# Designing a minibinder against a Flavobacterium DUF4065 protein

The target is a DUF4065 domain-containing protein from an unclassified Flavobacterium, and the sequence used here may cover just one domain.

Target sequence: MENVYAVANEFLELSKNSGKQLTNLQLAKLCYITHGLSLAILNKKAFSEPVEAWKFGPVIPKLYHEFKDFGSNPIDRKATIFDISAFQNKTPEVQDENLKKIILLTWNIYKDVSGPSLVSITHQGNTPWSLTYVPNENKEISDELTLKYYKKFTENLEHELA

The binder is a 93-residue helical miniprotein, which starts as: DEEDEDEEDERRLDKIILIIIRAILKKVREKPDEGDDSAREELKELLAFLMSIQEVREARSEKGGKEDDPILKELKKLIKEAIELLFEFEDDE

Structure prediction before any mutation:
Amino acid sequence: MENVYAVANEFLELSKNSGKQLTNLQLAKLCYITHGLSLAILNKKAFSEPVEAWKFGPVIPKLYHEFKDFGSNPIDRKATIFDISAFQNKTPEVQDENLKKIILLTWNIYKDVSGPSLVSITHQGNTPWSLTYVPNENKEISDELTLKYYKKFTENLEHELA
Amino acid sequence: DEEDEDEEDERRLDKIILIIIRAILKKVREKPDEGDDSAREELKELLAFLMSIQEVREARSEKGGKEDDPILKELKKLIKEAIELLFEFEDDE
């Protein structure tokens, strides 16, 4: 289990190396999908920070606020945490190799999907977002709902084609 | 027994990755008009991902895995397919 900044920073490194830009909206959705796949495949949370059902889909509030000054513009820096003992900012990194694989998988599936299209995907019926969302309440999306949804997703993939 | 569960989870993860990448490669082969530069860069990224998994699995096989690794076999097939498809795009230039 990592922190959400570490997961986000992996996507931002992939974005930098590929030349594909990421917005705050895209980053939030990619991190959430990573969390769902980690629950379904590894039986582990990708991160401990809560995911909330906002009007435009799943959001991790800690991550949203880190990059909200970019608005709809591409993010061009990594998330940092101030380390008091070292008197400097640290850039969290993912240490779990299987979580890195899930991040790379998520990237390759969705890197060309626009922010609005990712919102549309997460707004579909019977998604964890749709089952949680209440206007103006920003309710937490449970890991139970997220696990159930992505477990069905991965099982369908394994079942459909060898 | 936790180590056995972690290995099972990792094996399942690698199988899911192969299933999804195979589907992506099939889609790239079937979309001729989406811009060759975009498809070429996608193939390079997929190839790098597959090769990183191959490196890890080959290192394990050399250390003590004497039995066949069916995931490694399928992985080698996908790498070959990705390379062949990449050359097709470069030959068109």

The target's site is mostly helical. Ile41, Leu42, Ile102, Leu104, Leu105, Ile109, Leu157 and Leu161 supply hydrophobic surface, while its polar and charged residues include Asn98, Lys101, Asn108, Lys111, Glu158 and Glu160. The binder meets this site with its first two helices.

All structures and binding effects described here are computed rather than measured. Every edit is made in the binder, and each design is built on, and compared with, the best so far, called the template.

## 1. Ile19→Arg and Phe49→Ala

Should Ile19→Arg and Phe49→Ala be made, recognition of the target is predicted to deteriorate sharply. In the template, Ile19 on helix 1 only grazes target Leu157, Glu158 and Leu161, while Phe49 on helix 2 rests against target Lys101, Leu104 and Leu105.

The edited binder cannot be placed reliably, so its contacts are unknown. Losing the aromatic ring may leave hydrophobic surface uncovered, but this pair does not separate the two effects. Neither edit is kept.

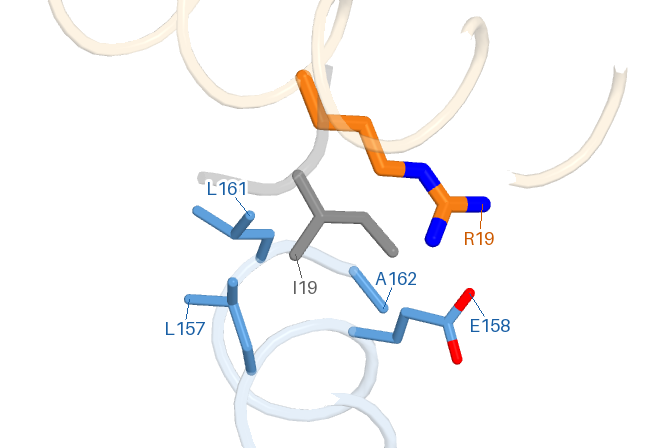
Ile19→Arg near target Leu157, Glu158 and Leu161, with the old side chain in gray, the new one in orange and target residues in blue. Each close-up shows one of several predicted models, with close polar atoms joined by dashes; a bond that most other predictions lack is treated as absent in the text.

## 2. Ile16→Ala and Leu46→Tyr

Set against the template, the design with Ile16→Ala and Leu46→Tyr is predicted to bind far worse. Binder Ile16 ordinarily lies against target Ile41, Thr154 and Glu158, and binder Leu46 meets target Asn108.

No dependable arrangement of the complex emerges after the edits. Alanine could leave a cavity, and the bulkier tyrosine could crowd its neighbours. The starting design remains the template.

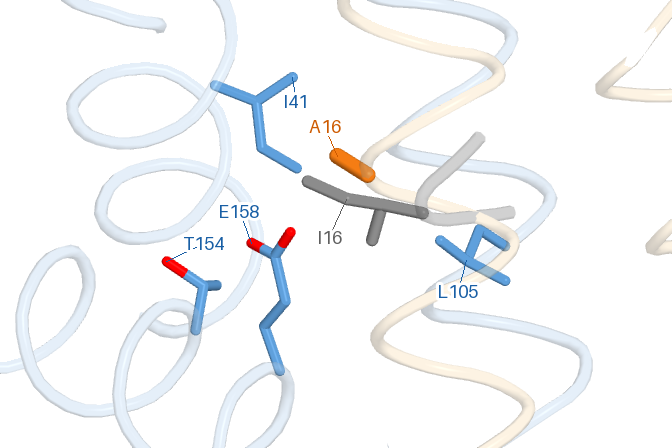
Ile16→Ala with target Ile41, Leu105, Thr154 and Glu158.

## 3. Asp9→Arg

Looking at Asp9→Arg, the computed binding verdict is favorable. The aspartate on helix 1 touches target Leu42 alone, whereas arginine also reaches Asn43 in a target loop.

Arginine's longer chain probably offers more surface to lie along these residues. It forms no salt bridge, so any role for the reversed charge is unclear. Arg9 enters the template.

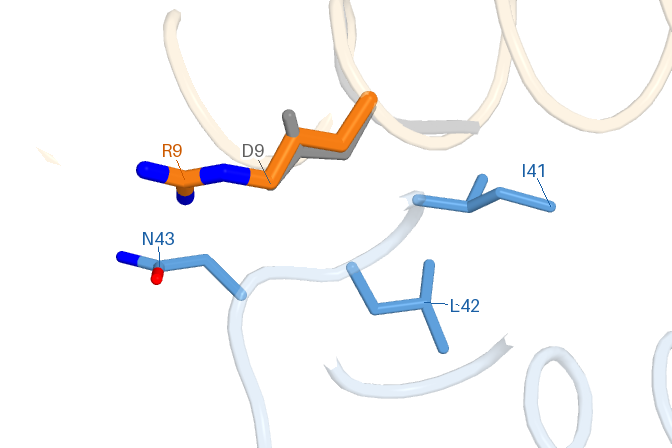
Asp9→Arg beside target Ile41, Leu42 and Asn43.

## 4. Arg12→Leu and Glu45→Phe

The computed reading of Arg12→Leu with Glu45→Phe is a large loss in affinity. Binder Arg12 hydrogen-bonds to the target's Ala40 backbone and Thr154, and forms a salt bridge with target Glu158. Binder Glu45 pairs with target Lys111.

Neither hydrophobic replacement can supply such bonds, which may be why this design has no trustworthy bound structure. The cost of each edit alone is unknown, and both are dropped.

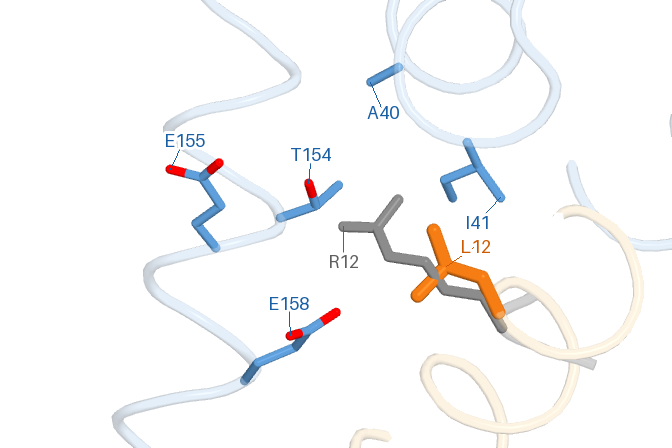
Arg12→Leu with target Ala40, Thr154 and Glu158.

## 5. Ile20→Val and Leu86→Ile

In the modelling, Ile20→Val with Leu86→Ile appears to boost binding. Valine is one carbon smaller than isoleucine, yet from helix 1 it touches the same target residues: Leu105, Ile109 and Leu157. Binder position 86, on helix 3, has no lasting contact with the target before or after.

The contacts therefore do not explain the gain. Both edits are carried forward.

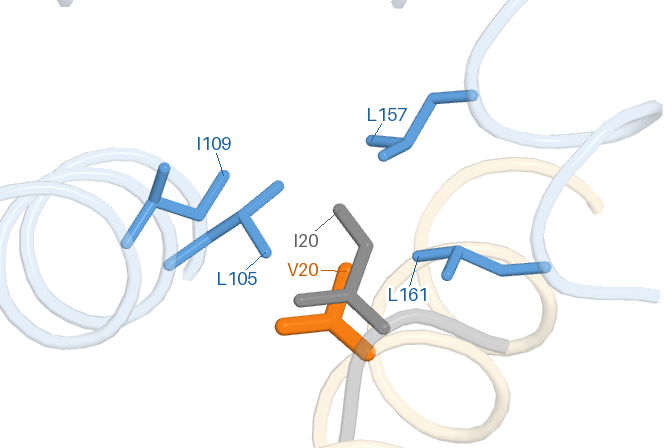
Ile20→Val among target Leu105, Ile109, Leu157 and Leu161.

## 6. Asp6→Gln and Ile17→Leu

Should Asp6→Gln and Ile17→Leu be made, recognition is expected to weaken. On helix 1, position 6 makes no persistent contact in either form, and position 17 stays against target Lys101 and Leu105.

Other contacts shift. Binder Ile16 and Ile24 pick up target Leu105 and Asn108, respectively, and binder Ser38 hydrogen-bonds to the backbone of target Ser18. Meanwhile, binder Ile19, Val20 and Ala23 lose target Glu158, Leu157 and Leu161, respectively. Leucine's different branching may reseat the helix, though neither edit is isolated. The template stands.

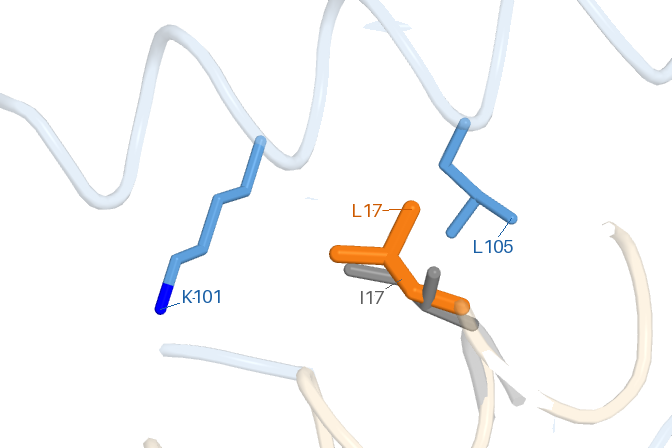
Ile17→Leu next to target Lys101 and Leu105.

## 7. Leu13→Val and Asp14→Gln

The design carrying Leu13→Val and Asp14→Gln is judged far worse than the template in modelled binding. Binder Leu13 nestles among target Ile41, Asn98, Lys101 and Ile102, while binder Asp14 forms a salt bridge with that same lysine.

The edited complex is too uncertain to inspect. The shorter valine plausibly underfills the space, and neutral glutamine gives up the charge pairing. Either could matter, and neither is retained.

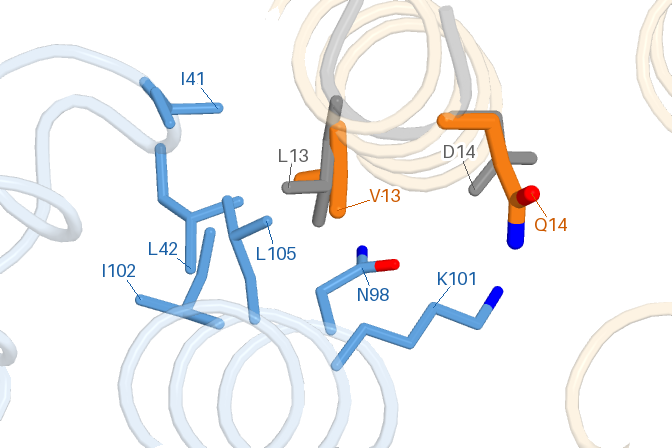
Leu13→Val and Asp14→Gln with target Ile41, Asn98, Lys101 and Ile102.

## 8. Arg9→His

For Arg9→His, the predicted binding verdict is neutral. Histidine gives up target Asn43 but stays against target Leu42 and hydrogen-bonds to its backbone. Nearby, binder Glu10 exchanges a hydrogen bond with target Asn98 for a salt bridge with target Lys101.

These gains and losses seem to balance. The template keeps Arg9.

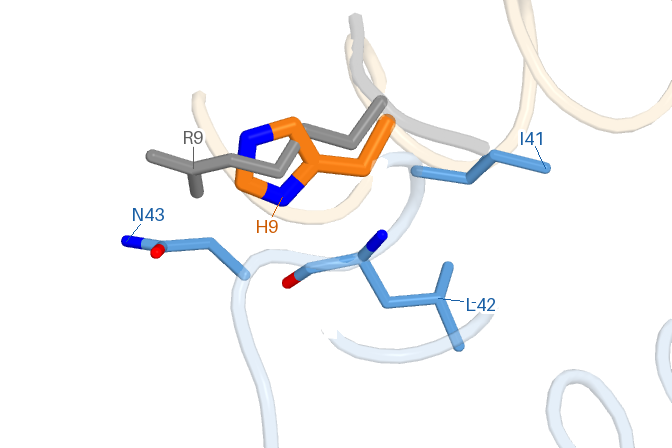
Arg9→His beside target Ile41, Leu42 and Asn43.

## 9. Ile16→Ala and Ile53→Thr

The forecast for Ile16→Ala with Ile53→Thr is a steep fall in affinity. Binder Ile16 sits against target Ile41 and Glu158, whereas Ile53 on helix 2 merely brushes target Lys101. The edited binder finds no convincing placement.

Both designs containing Ala16 fare very poorly, with different partner edits. This suggests that the position needs hydrophobic bulk, although alanine is not tested alone. Both edits are discarded.

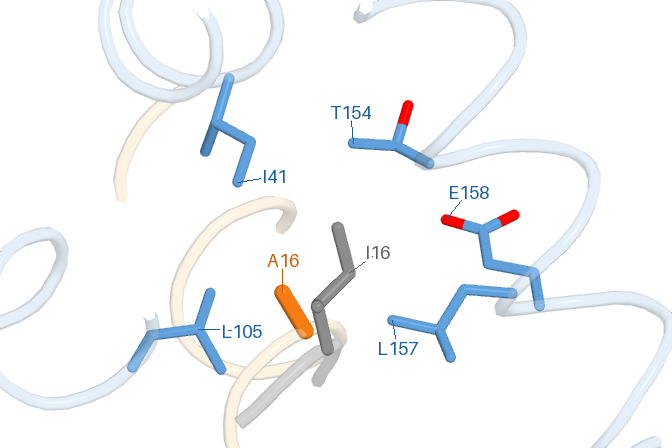
Ile16→Ala among target Ile41, Leu105, Leu157 and Glu158.

## 10. Ala23→Arg and Ile24→Asn

By computation, Ala23→Arg with Ile24→Asn appears to strengthen binding. On helix 1, Ala23 touches target Leu161, while the longer Arg23 forms a salt bridge with target Glu160. Binder Ile24 hardly meets target Asn108, but Asn24 hydrogen-bonds to its backbone.

Binder Arg12, Ile16 and Val20 also gain packing against target Glu158, Leu105 and Asn108, respectively, while binder Leu13 loses target Asn98. Polar side chains probably suit this stretch because polar partners lie within reach. The credit belongs to the pair, and both join the template.

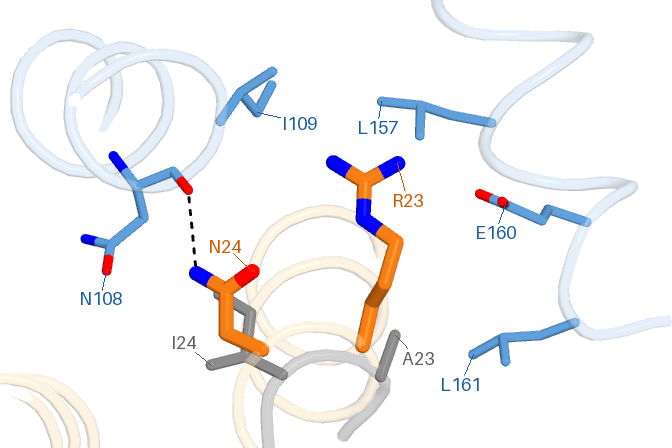
Ala23→Arg and Ile24→Asn with target Asn108, Glu160 and Leu161.

## 11. Asp6→Gln and Glu34→Lys

If Asp6→Gln and Glu34→Lys are made, recognition is predicted to improve. Binder Gln6 lightly touches target Asn98, where aspartate has no stable contact. Position 34, in a binder loop, holds no regular contact either way.

So faint a touch explains little. Both edits reduce the binder's net negative charge, which might contribute. Both are adopted.

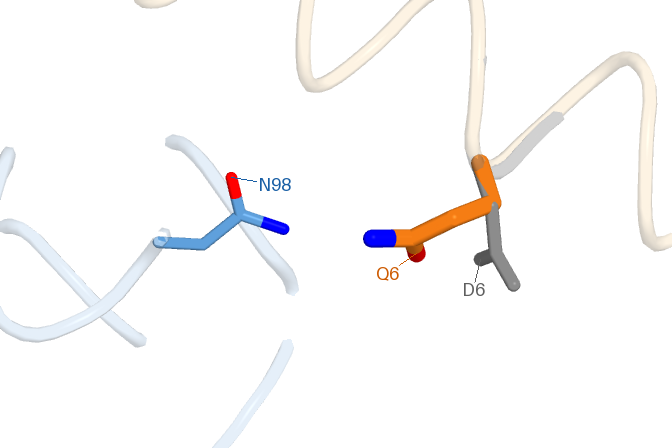
Asp6→Gln near target Asn98.

## 12. Glu42→Phe and Lys73→Arg

Compared with the template, the design with Glu42→Phe and Lys73→Arg has worse predicted binding. Glu42 on helix 2 lies against target Lys111 and forms a salt bridge with it. Phenylalanine preserves the touch but cannot pair with the charge.

Binder position 73, on helix 3, has no sustained target contact with either side chain, so the lost bridge is the likelier cause. The template is unchanged.

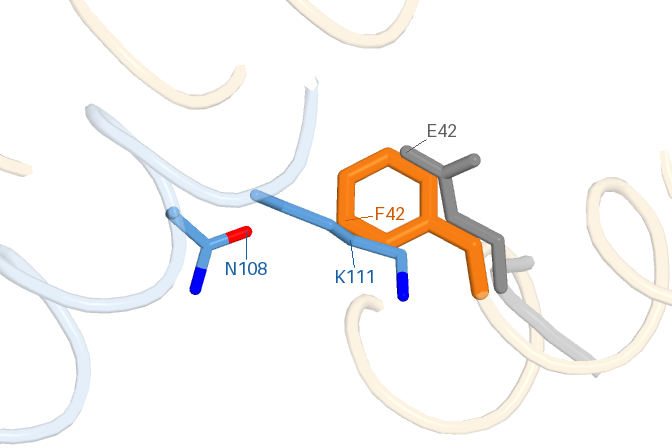
Glu42→Phe with target Asn108 and Lys111.

## 13. Ile17→Leu and Gly35→Gln

Looking at Ile17→Leu with Gly35→Gln, the modelled binding verdict is unfavorable. Binder Leu17 retains target Lys101 and Leu105 and adds Leu104, while binder Leu13 regains target Asn98. Binder loop position 35 makes no consistent contact before or after.

Added contacts do not account for a loss. Leucine may fit less well, in line with design 6, or the loop may need glycine's flexibility. Neither edit goes forward.

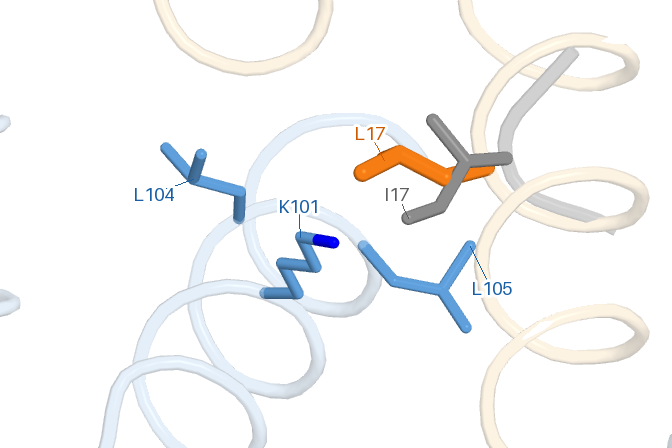
Ile17→Leu beside target Lys101, Leu104 and Leu105.

## 14. Gly35→Gln and Glu42→Phe

The expectation for Gly35→Gln with Glu42→Phe is a loss in affinity. Binder Phe42 again touches target Lys111 without the salt bridge, and binder position 35 still has no stable partner on the target.

Together with design 12, this points toward a preference for glutamate at binder position 42. However, Gln35 also appears in two poorer designs and may share responsibility. Both edits are set aside.

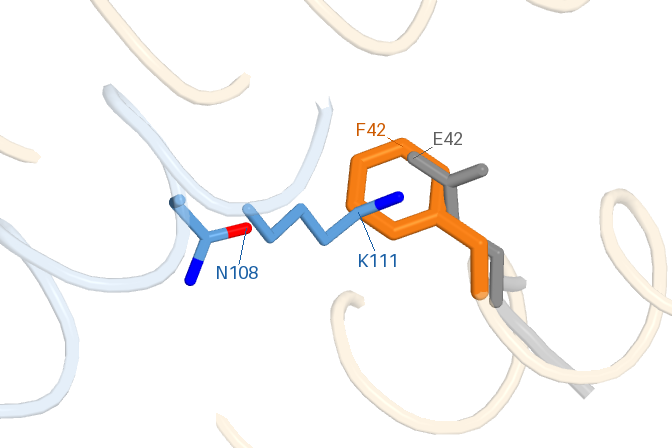
Glu42→Phe near target Asn108 and Lys111.

## 15. Ser38→Lys

According to the prediction, Ser38→Lys appears neutral for binding. Neither serine nor lysine at this helix 2 position keeps in touch with the target, so the new charge presumably has no partner there. Ser38 stays in the template.

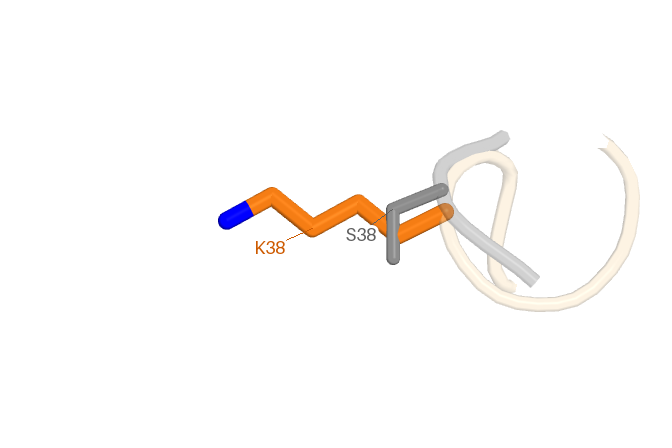
Ser38→Lys, with no target residue close enough to be drawn.

## 16. Ile19→Arg and Phe49→Ile

Should Ile19→Arg and Phe49→Ile be made, predicted recognition stays about the same. Binder position 19 keeps target Leu161 but loses Glu158, and binder position 49 keeps target Leu104 but loses Lys101. Binder Arg12 loses its hydrogen bonds to target Ala40 and Thr154, and binder Arg23 trades its bridge to target Glu160 for contact with Leu161.

The contacts do not explain why this costs so little. The contrast with design 1 suggests that isoleucine preserves useful bulk at position 49 that alanine lacks, although the templates differ. Neither edit is kept.

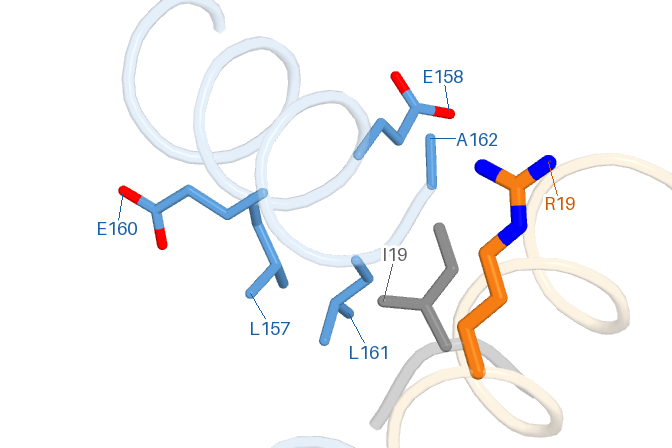
Ile19→Arg with target Leu157, Glu158, Glu160 and Leu161.

## The best design and what the target wants

Design 11 is the best overall, carrying Asp6→Gln, Asp9→Arg, Ile20→Val, Ala23→Arg, Ile24→Asn, Glu34→Lys and Leu86→Ile. It is predicted to bind far better than the starting design, and its interface is modelled with confidence.

Final sequence: DEEDEQEERERRLDKIILIVIRRNLKKVREKPDKGDDSAREELKELLAFLMSIQEVREARSEKGGKEDDPILKELKKLIKEAIELIFEFEDDE

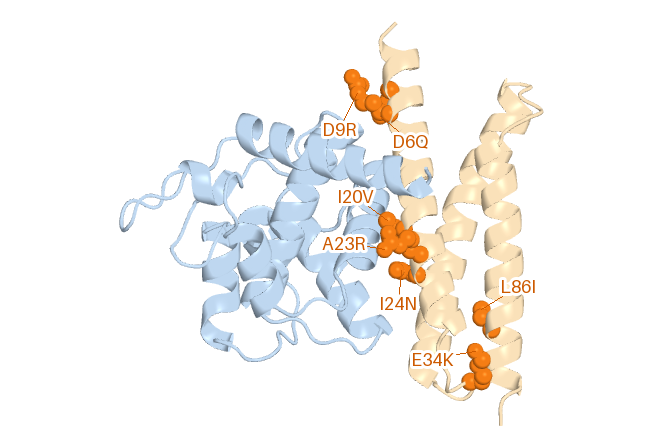
The whole final complex, with the target in pale blue, the binder in pale orange and side chains that differ from the start as orange spheres.

The predictions favor a hydrophobic face on binder helix 1, formed by Leu13, Ile16, Ile17 and Val20, covering target Ile41, Ile102, Leu105 and Ile109. On helix 2, they favor a sizeable hydrophobic residue at position 49, phenylalanine or isoleucine, against target Leu104.

Around that face, they favor matched polar groups. Binder Arg12 and Arg23 pair with target Glu158 and Glu160, binder Asp14 with target Lys101, and binder Glu42 and Glu45 with target Lys111. Binder Asn24 hydrogen-bonds to target Asn108, and either arginine or histidine suits binder position 9, beside target Leu42.

In the binder, the predictions argue against alanine at 16 or 49, leucine at 17, shortening Leu13 while neutralizing Asp14, and replacing salt-bridging residues with hydrophobic ones. These cautions come from paired edits, and are best supported where the same edit fares poorly with different partners.